Interviewer: The target is a DUF3788 domain-containing protein.

Target sequence: MSYERLLNKEQKPGEEQIVKTIGENAPLWLDMRTFIEAHYDFVPEVVFFTKKYGWTIRYRKSGKTLVYLFPEAGAFSILLVLGRKEAEKAEEIKSQLNSKVRSVFENTEQLHDGRWLWIRVLSKSDVESVKLLLQSKRKSIKV

Starting binder sequence: HEMFAEEEMAEELAEEEAEFMQFVAEIRRELREDAREDAREGADAEAEEEEEEKMEGGDEEEELEELEQFMEDAMKQFEMFEEFFREPEEQQ

Designer: Every structure and binding outcome here comes from computation rather than experiment.

Interviewer: Which direction does predicted binding move with the binder mutation F84I?

Designer: Downward. Phe84 rests against the target's Ser77, Trp118, Ile119 and Arg120. Isoleucine has no reliably modelled placement, so any explanation is tentative, but a flat ring may suit this patch better than a branched chain.

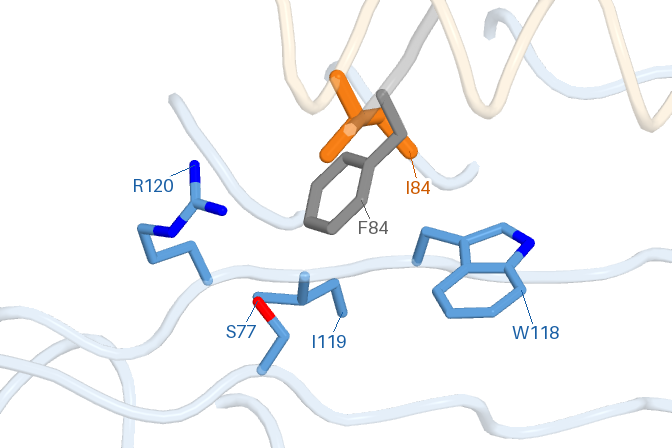
F84I beside target Ser77, Trp118, Ile119 and Arg120, with the old side chain gray, the new one orange and target residues blue. Dashes in these pictures mark polar contacts in a single prediction; the text goes by what most predictions agree on, which may be fewer bonds.

Interviewer: Does predicted binding rise after F81M?

Designer: Yes, it rises. Methionine keeps phenylalanine's contacts with target Tyr53 and Trp118 and trades Lys52 for Phe49. Its flexible chain probably fits more easily among those rings. Binder Glu15 also gains a salt bridge to target Lys51, and binder Glu87 a hydrogen bond to target Ser2. F81M is carried forward.

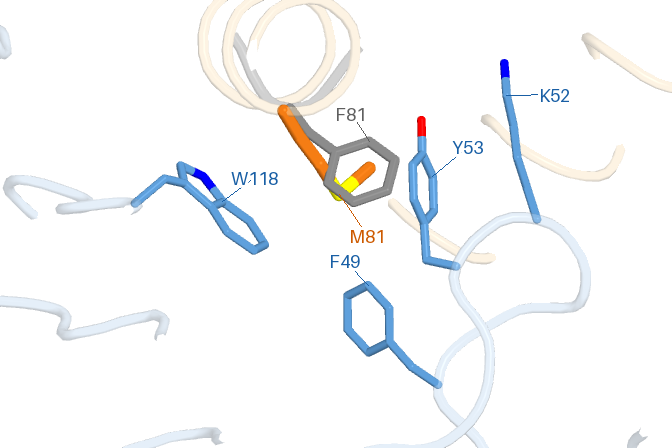
F81M with target Phe49, Lys52, Tyr53 and Trp118.

Interviewer: Do Q69L and Q77K improve recognition of the target?

Designer: No, predicted recognition worsens. Leu69 touches target His112, as glutamine does. Lys77 keeps a hydrogen bond to the target's Gly114 backbone and turns another, with Asp113, into a salt bridge. Binder Val24 loses touch with Asp113, but neither mutation can be singled out.

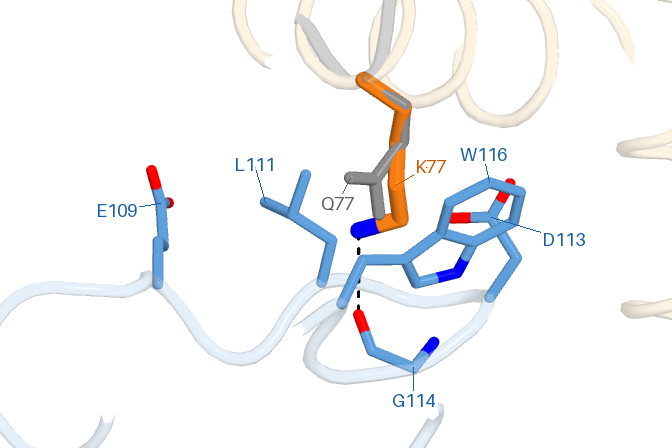
Q77K with target Leu111, Asp113, Gly114 and Trp116.

Interviewer: Do E33Y and M81W make the binder stick better?

Designer: No, they make modelled binding worse. Position 33 stays against target Lys64, while Trp81 loses methionine's contact with target Phe49. Tryptophan may be too bulky here, though removing a negative charge beside Lys64 could also matter.

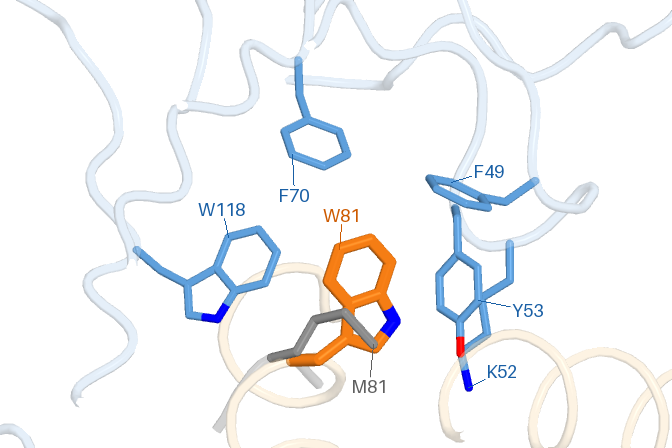
M81W with target Phe49, Tyr53 and Trp118.

Interviewer: Is a variant with R28M and F85L better or worse than the best design so far?

Designer: Worse; predicted binding drops. Met28 lies against target His112 and Asp113, where arginine only grazes Asp113. However, Leu85 keeps only target Tyr53, giving up Arg5 and Trp118, and binder Phe23 loses target Leu79 and Trp116. That lost packing may outweigh the gains.

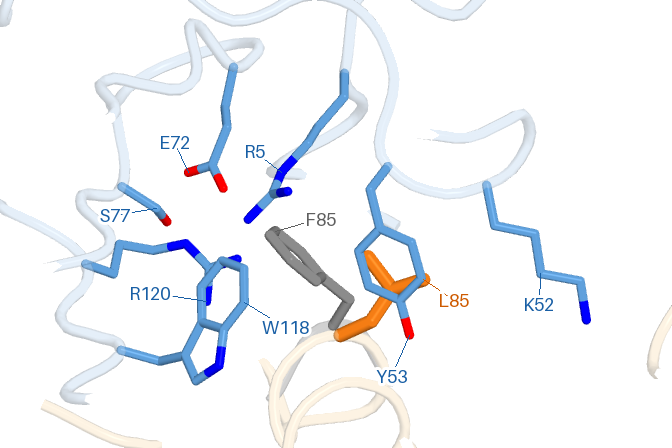
F85L with target Arg5, Tyr53 and Trp118.

Interviewer: Which way does binding move with F85H?

Designer: Downward, in the prediction. Histidine hydrogen-bonds to target Arg5 and keeps Tyr53 but, like leucine, loses Trp118. This position seems to need a large hydrophobic ring.

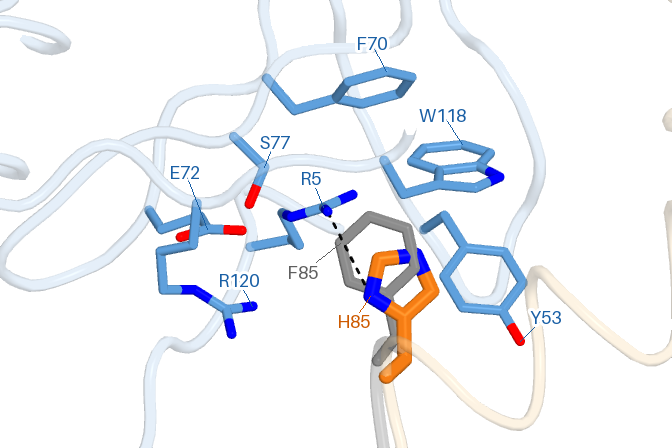
F85H with target Arg5, Tyr53 and Trp118.

Interviewer: Does binding rise after R86G?

Designer: No, it is predicted to stay flat. Neither arginine nor glycine makes a lasting target contact. Binder Glu87's hydrogen bond to target Ser2 disappears at little apparent cost.

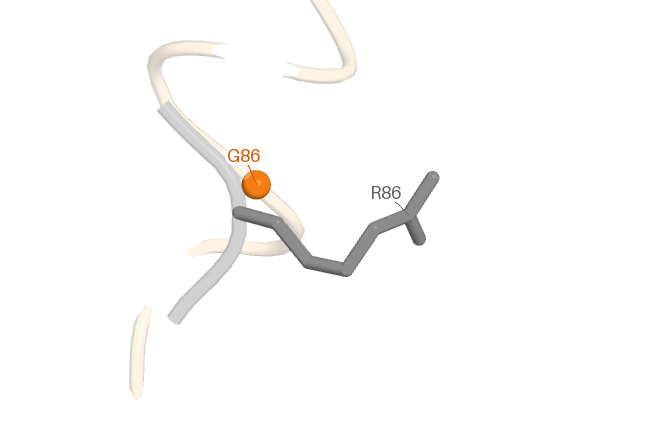
R86G, with no target residue close enough to draw.

Interviewer: Do E37D and F84H improve recognition?

Designer: No, predicted recognition is essentially unaffected. Asp37 preserves the salt bridge to target Lys64. His84 keeps phenylalanine's contacts and adds a hydrogen bond to target Ser77, consistent with a flat ring being what matters there. Neither mutation is kept.

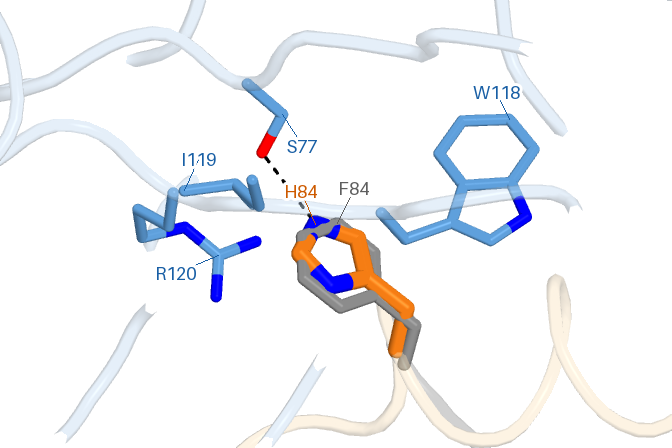
F84H with target Ser77, Trp118, Ile119 and Arg120.

Interviewer: Do V24A and E87D help the binder stick?

Designer: Yes, they improve predicted binding. Ala24, in helix 1, keeps target Trp116 but withdraws from Asp113, and Asp87, in the tail, drops the bond to target Ser2. Target Asp113 changes binder partners, losing Gln77 while gaining a salt bridge from Arg28 and a backbone hydrogen bond from Asp73. Smaller alanine may make room for this, although the mutations aren't separated. Both are carried forward.

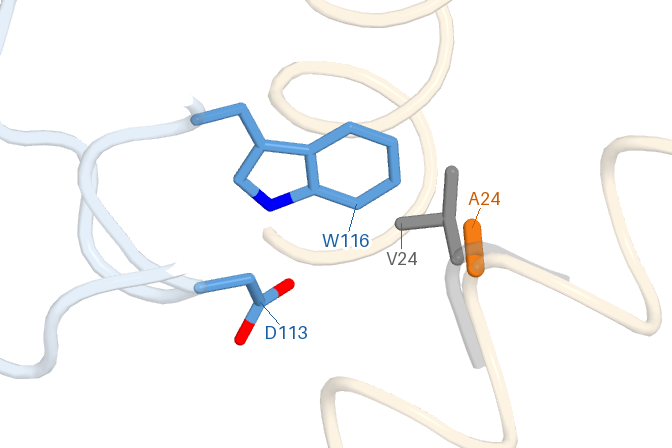
V24A with target Asp113 and Trp116.

Interviewer: Are E16L and F84H together better or worse than the best design so far?

Designer: Neither; computed binding is about the same. Leu16 replaces glutamate's hydrogen bonds to target Thr50 and the Lys52 backbone with packing against Thr50, Lys52 and Tyr53, perhaps an even trade. His84 again keeps its neighbors and bonds to target Ser77.

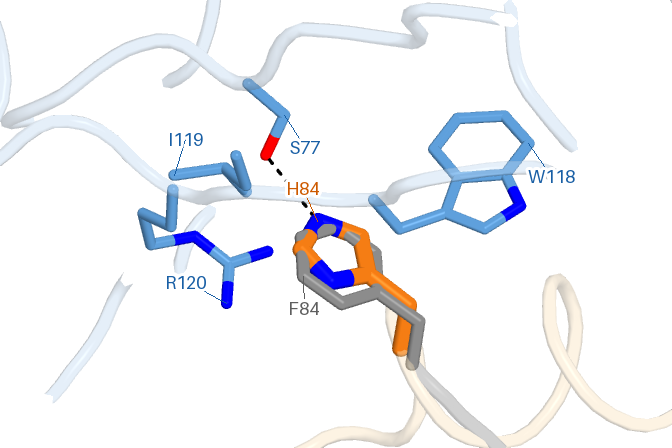
F84H with target Ser77, Trp118, Ile119 and Arg120.

Interviewer: Which direction does binding take with Q77I?

Designer: Sharply downward, by prediction. Isoleucine still touches target Leu111 and Trp116, but its hydrocarbon side chain cannot make glutamine's hydrogen bond to the Gly114 backbone. That likely leaves a polar target group covered without a partner.

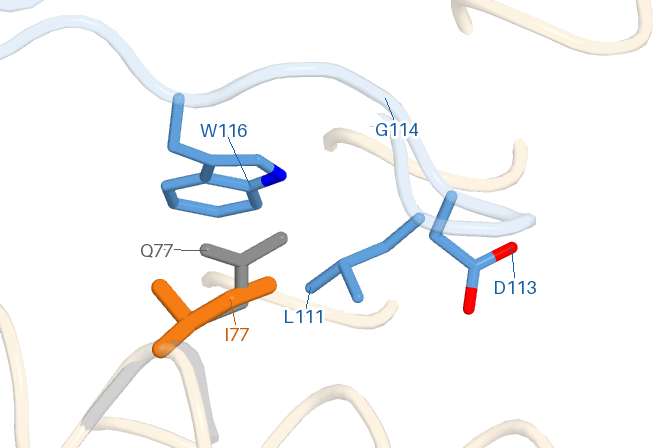
Q77I with target Leu111, Gly114 and Trp116.

Interviewer: Does binding rise after E63R and E90L?

Designer: Yes, it rises in the model. Neither position, one in helix 3 and one in the tail, steadily touches the target before or after. However, binder Gln91 now lies against target Lys100 and hydrogen-bonds to the backbones of Trp118 and Arg120. The mutations may help the tail settle, though the contacts don't show how. Both are carried forward.

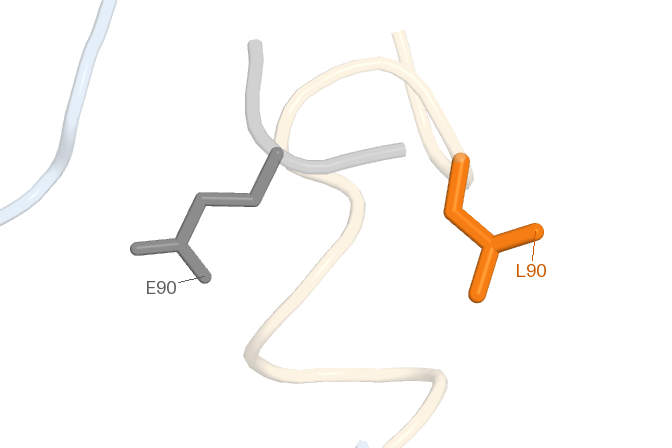
E90L, with the old binder laid onto the new pose and no target residue close enough to draw.

Interviewer: On this new background, does Q77I improve recognition?

Designer: No, predicted recognition worsens greatly. The bond to target Gly114 goes again, and binder Glu16 loses target Thr50 and Tyr53. The tail's added contacts apparently cannot compensate.

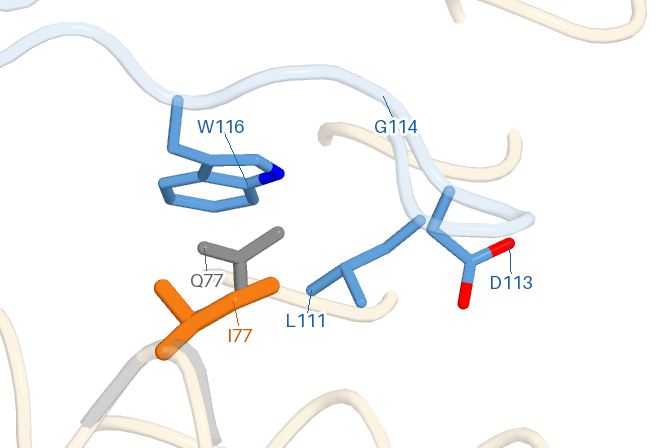
Q77I with target Leu111, Asp113, Gly114 and Trp116.

Interviewer: Does combining Q69R with Q77I make the binder stick better?

Designer: No, modelled binding is much worse. Arg69 only brushes target His112, losing glutamine's hydrogen bond, and Ile77 lacks the bond to target Gly114. Q77I alone causes a large drop, so arginine's share is unclear.

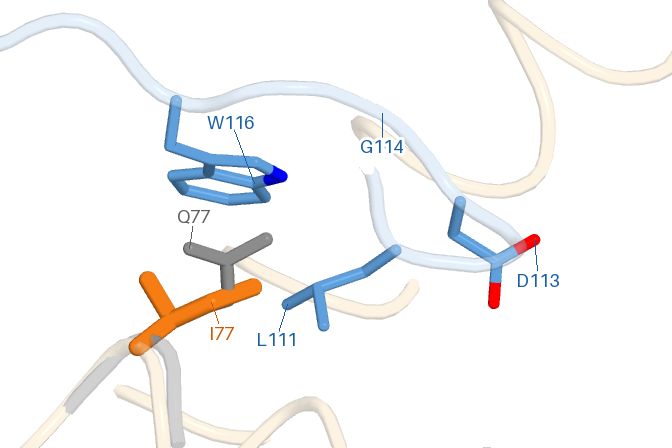
Q77I with target Leu111, Gly114 and Trp116.

Interviewer: Is a variant with I27V and G57N better or worse?

Designer: Neither; expected binding is about the same. Valine, one carbon smaller than isoleucine, still reaches target Val81 and Trp116. Position 57 has no stable target contact with either residue.

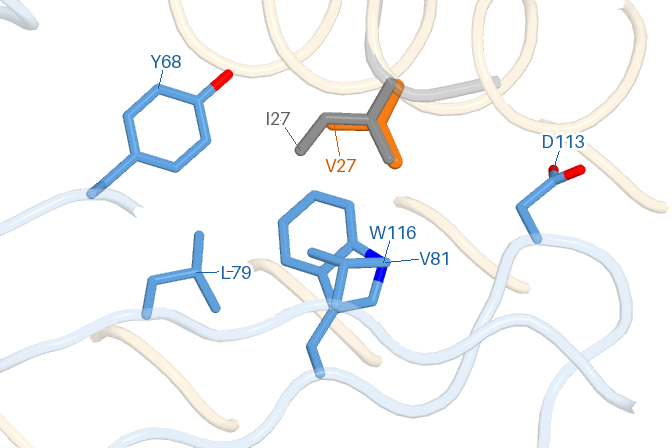
I27V with target Val81 and Trp116.

Interviewer: Which way does binding move with I27V alone?

Designer: Nowhere; the prediction stays flat. Target Val81 and Trp116 remain in contact, so either branched hydrophobic residue appears adequate. Ile27 stays.

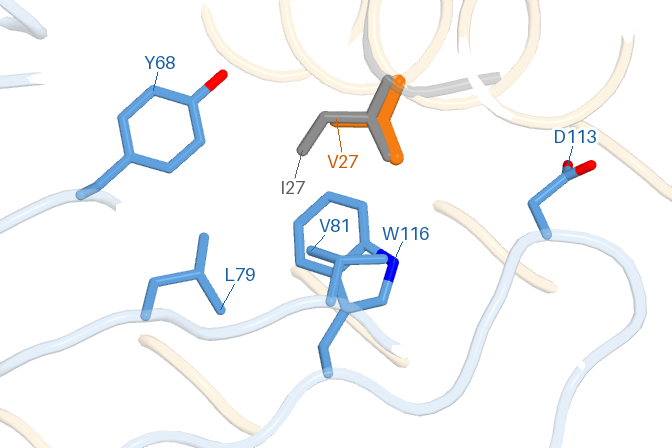
I27V with target Tyr68, Leu79, Val81 and Trp116.

Interviewer: Does binding rise after E51I and Q77I?

Designer: No, predicted binding falls steeply. Loop position 51 has no steady contact before or after, while Ile77 again forfeits the bond to target Gly114. Q77I is probably enough to explain the fall.

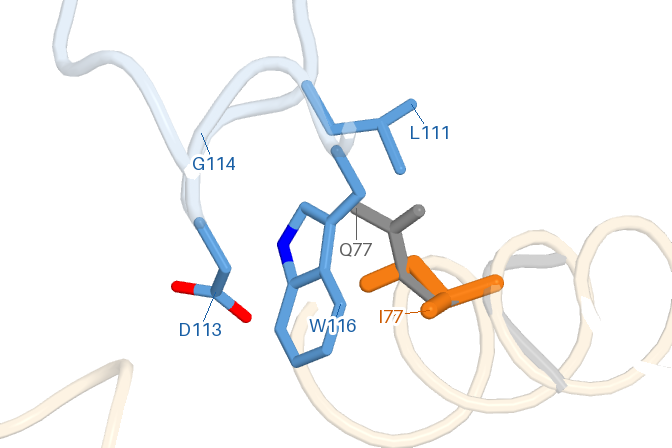
Q77I with target Leu111, Gly114 and Trp116.

Interviewer: Does D59T improve recognition?

Designer: No, computed recognition barely changes. Neither aspartate nor threonine at this helix 3 position holds onto the target, so removing the charge seems to matter little.

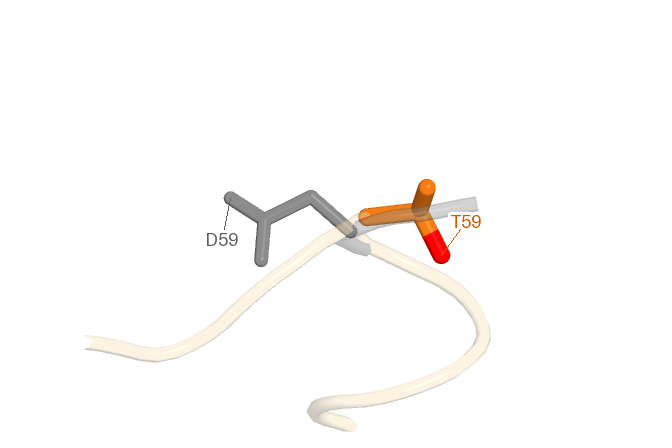
D59T, with no target residue close enough to draw.

Interviewer: Do E52Q and Q77I help the binder stick?

Designer: No, they make predicted binding far worse. Loop position 52 makes no lasting contact either way. Ile77 cannot bond to target Gly114, and binder Gln69 loses its hydrogen bond to target His112. The outcome matches Q77I alone.

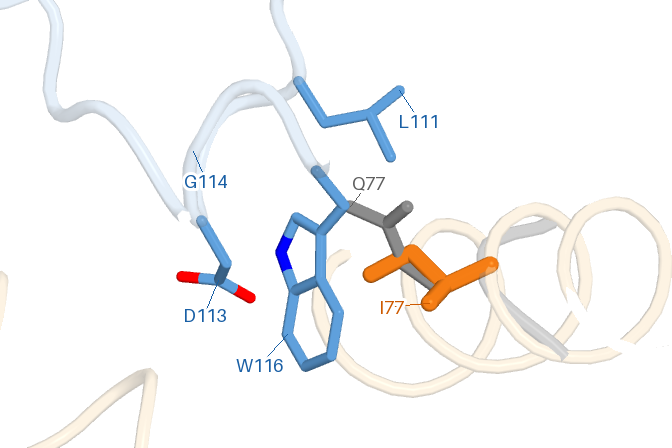
Q77I with target Leu111, Gly114 and Trp116.

Interviewer: Which design is best overall?

Designer: The one from round 12, carrying V24A, E63R, F81M, E87D and E90L. It has a confidently modelled interface and is predicted to bind far better than the start.

Its sequence: HEMFAEEEMAEELAEEEAEFMQFAAEIRRELREDAREDAREGADAEAEEEEEEKMEGGDEEERLEELEQFMEDAMKQFEMMEEFFRDPELQQ

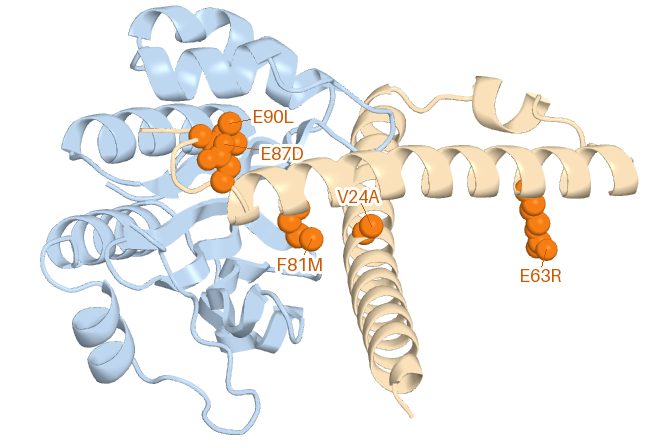
The final complex, with the target pale blue, the binder pale orange and side chains that differ from the start as orange spheres.

Interviewer: What does this target want from a binder?

Designer: The predictions favor hydrophobic packing bordered by polar contacts. In helix 1, binder Phe20, Phe23, Ala24 and isoleucine or valine at 27 cover target Trp116. Binder Glu26, Glu30, Asp34 and Glu37 meet the target's positive Arg58, Arg60, Lys64 and Arg138, while binder Arg28 pairs with target Asp113, though these pairings aren't individually tested.

In helix 3, they favor glutamine at 77 bonding to the target's Gly114 backbone, flexible methionine at 81, a flat ring at 84 and phenylalanine at 85, with the latter positions gathered around target Trp118. The best design also extends the interface through its tail residue Gln91.

Above all, the predictions argue against isoleucine at 77. They also disfavor isoleucine at 84 and histidine at 85. Lysine at 77, tryptophan at 81 and leucine at 85 are suspect too, though each appears only alongside another mutation.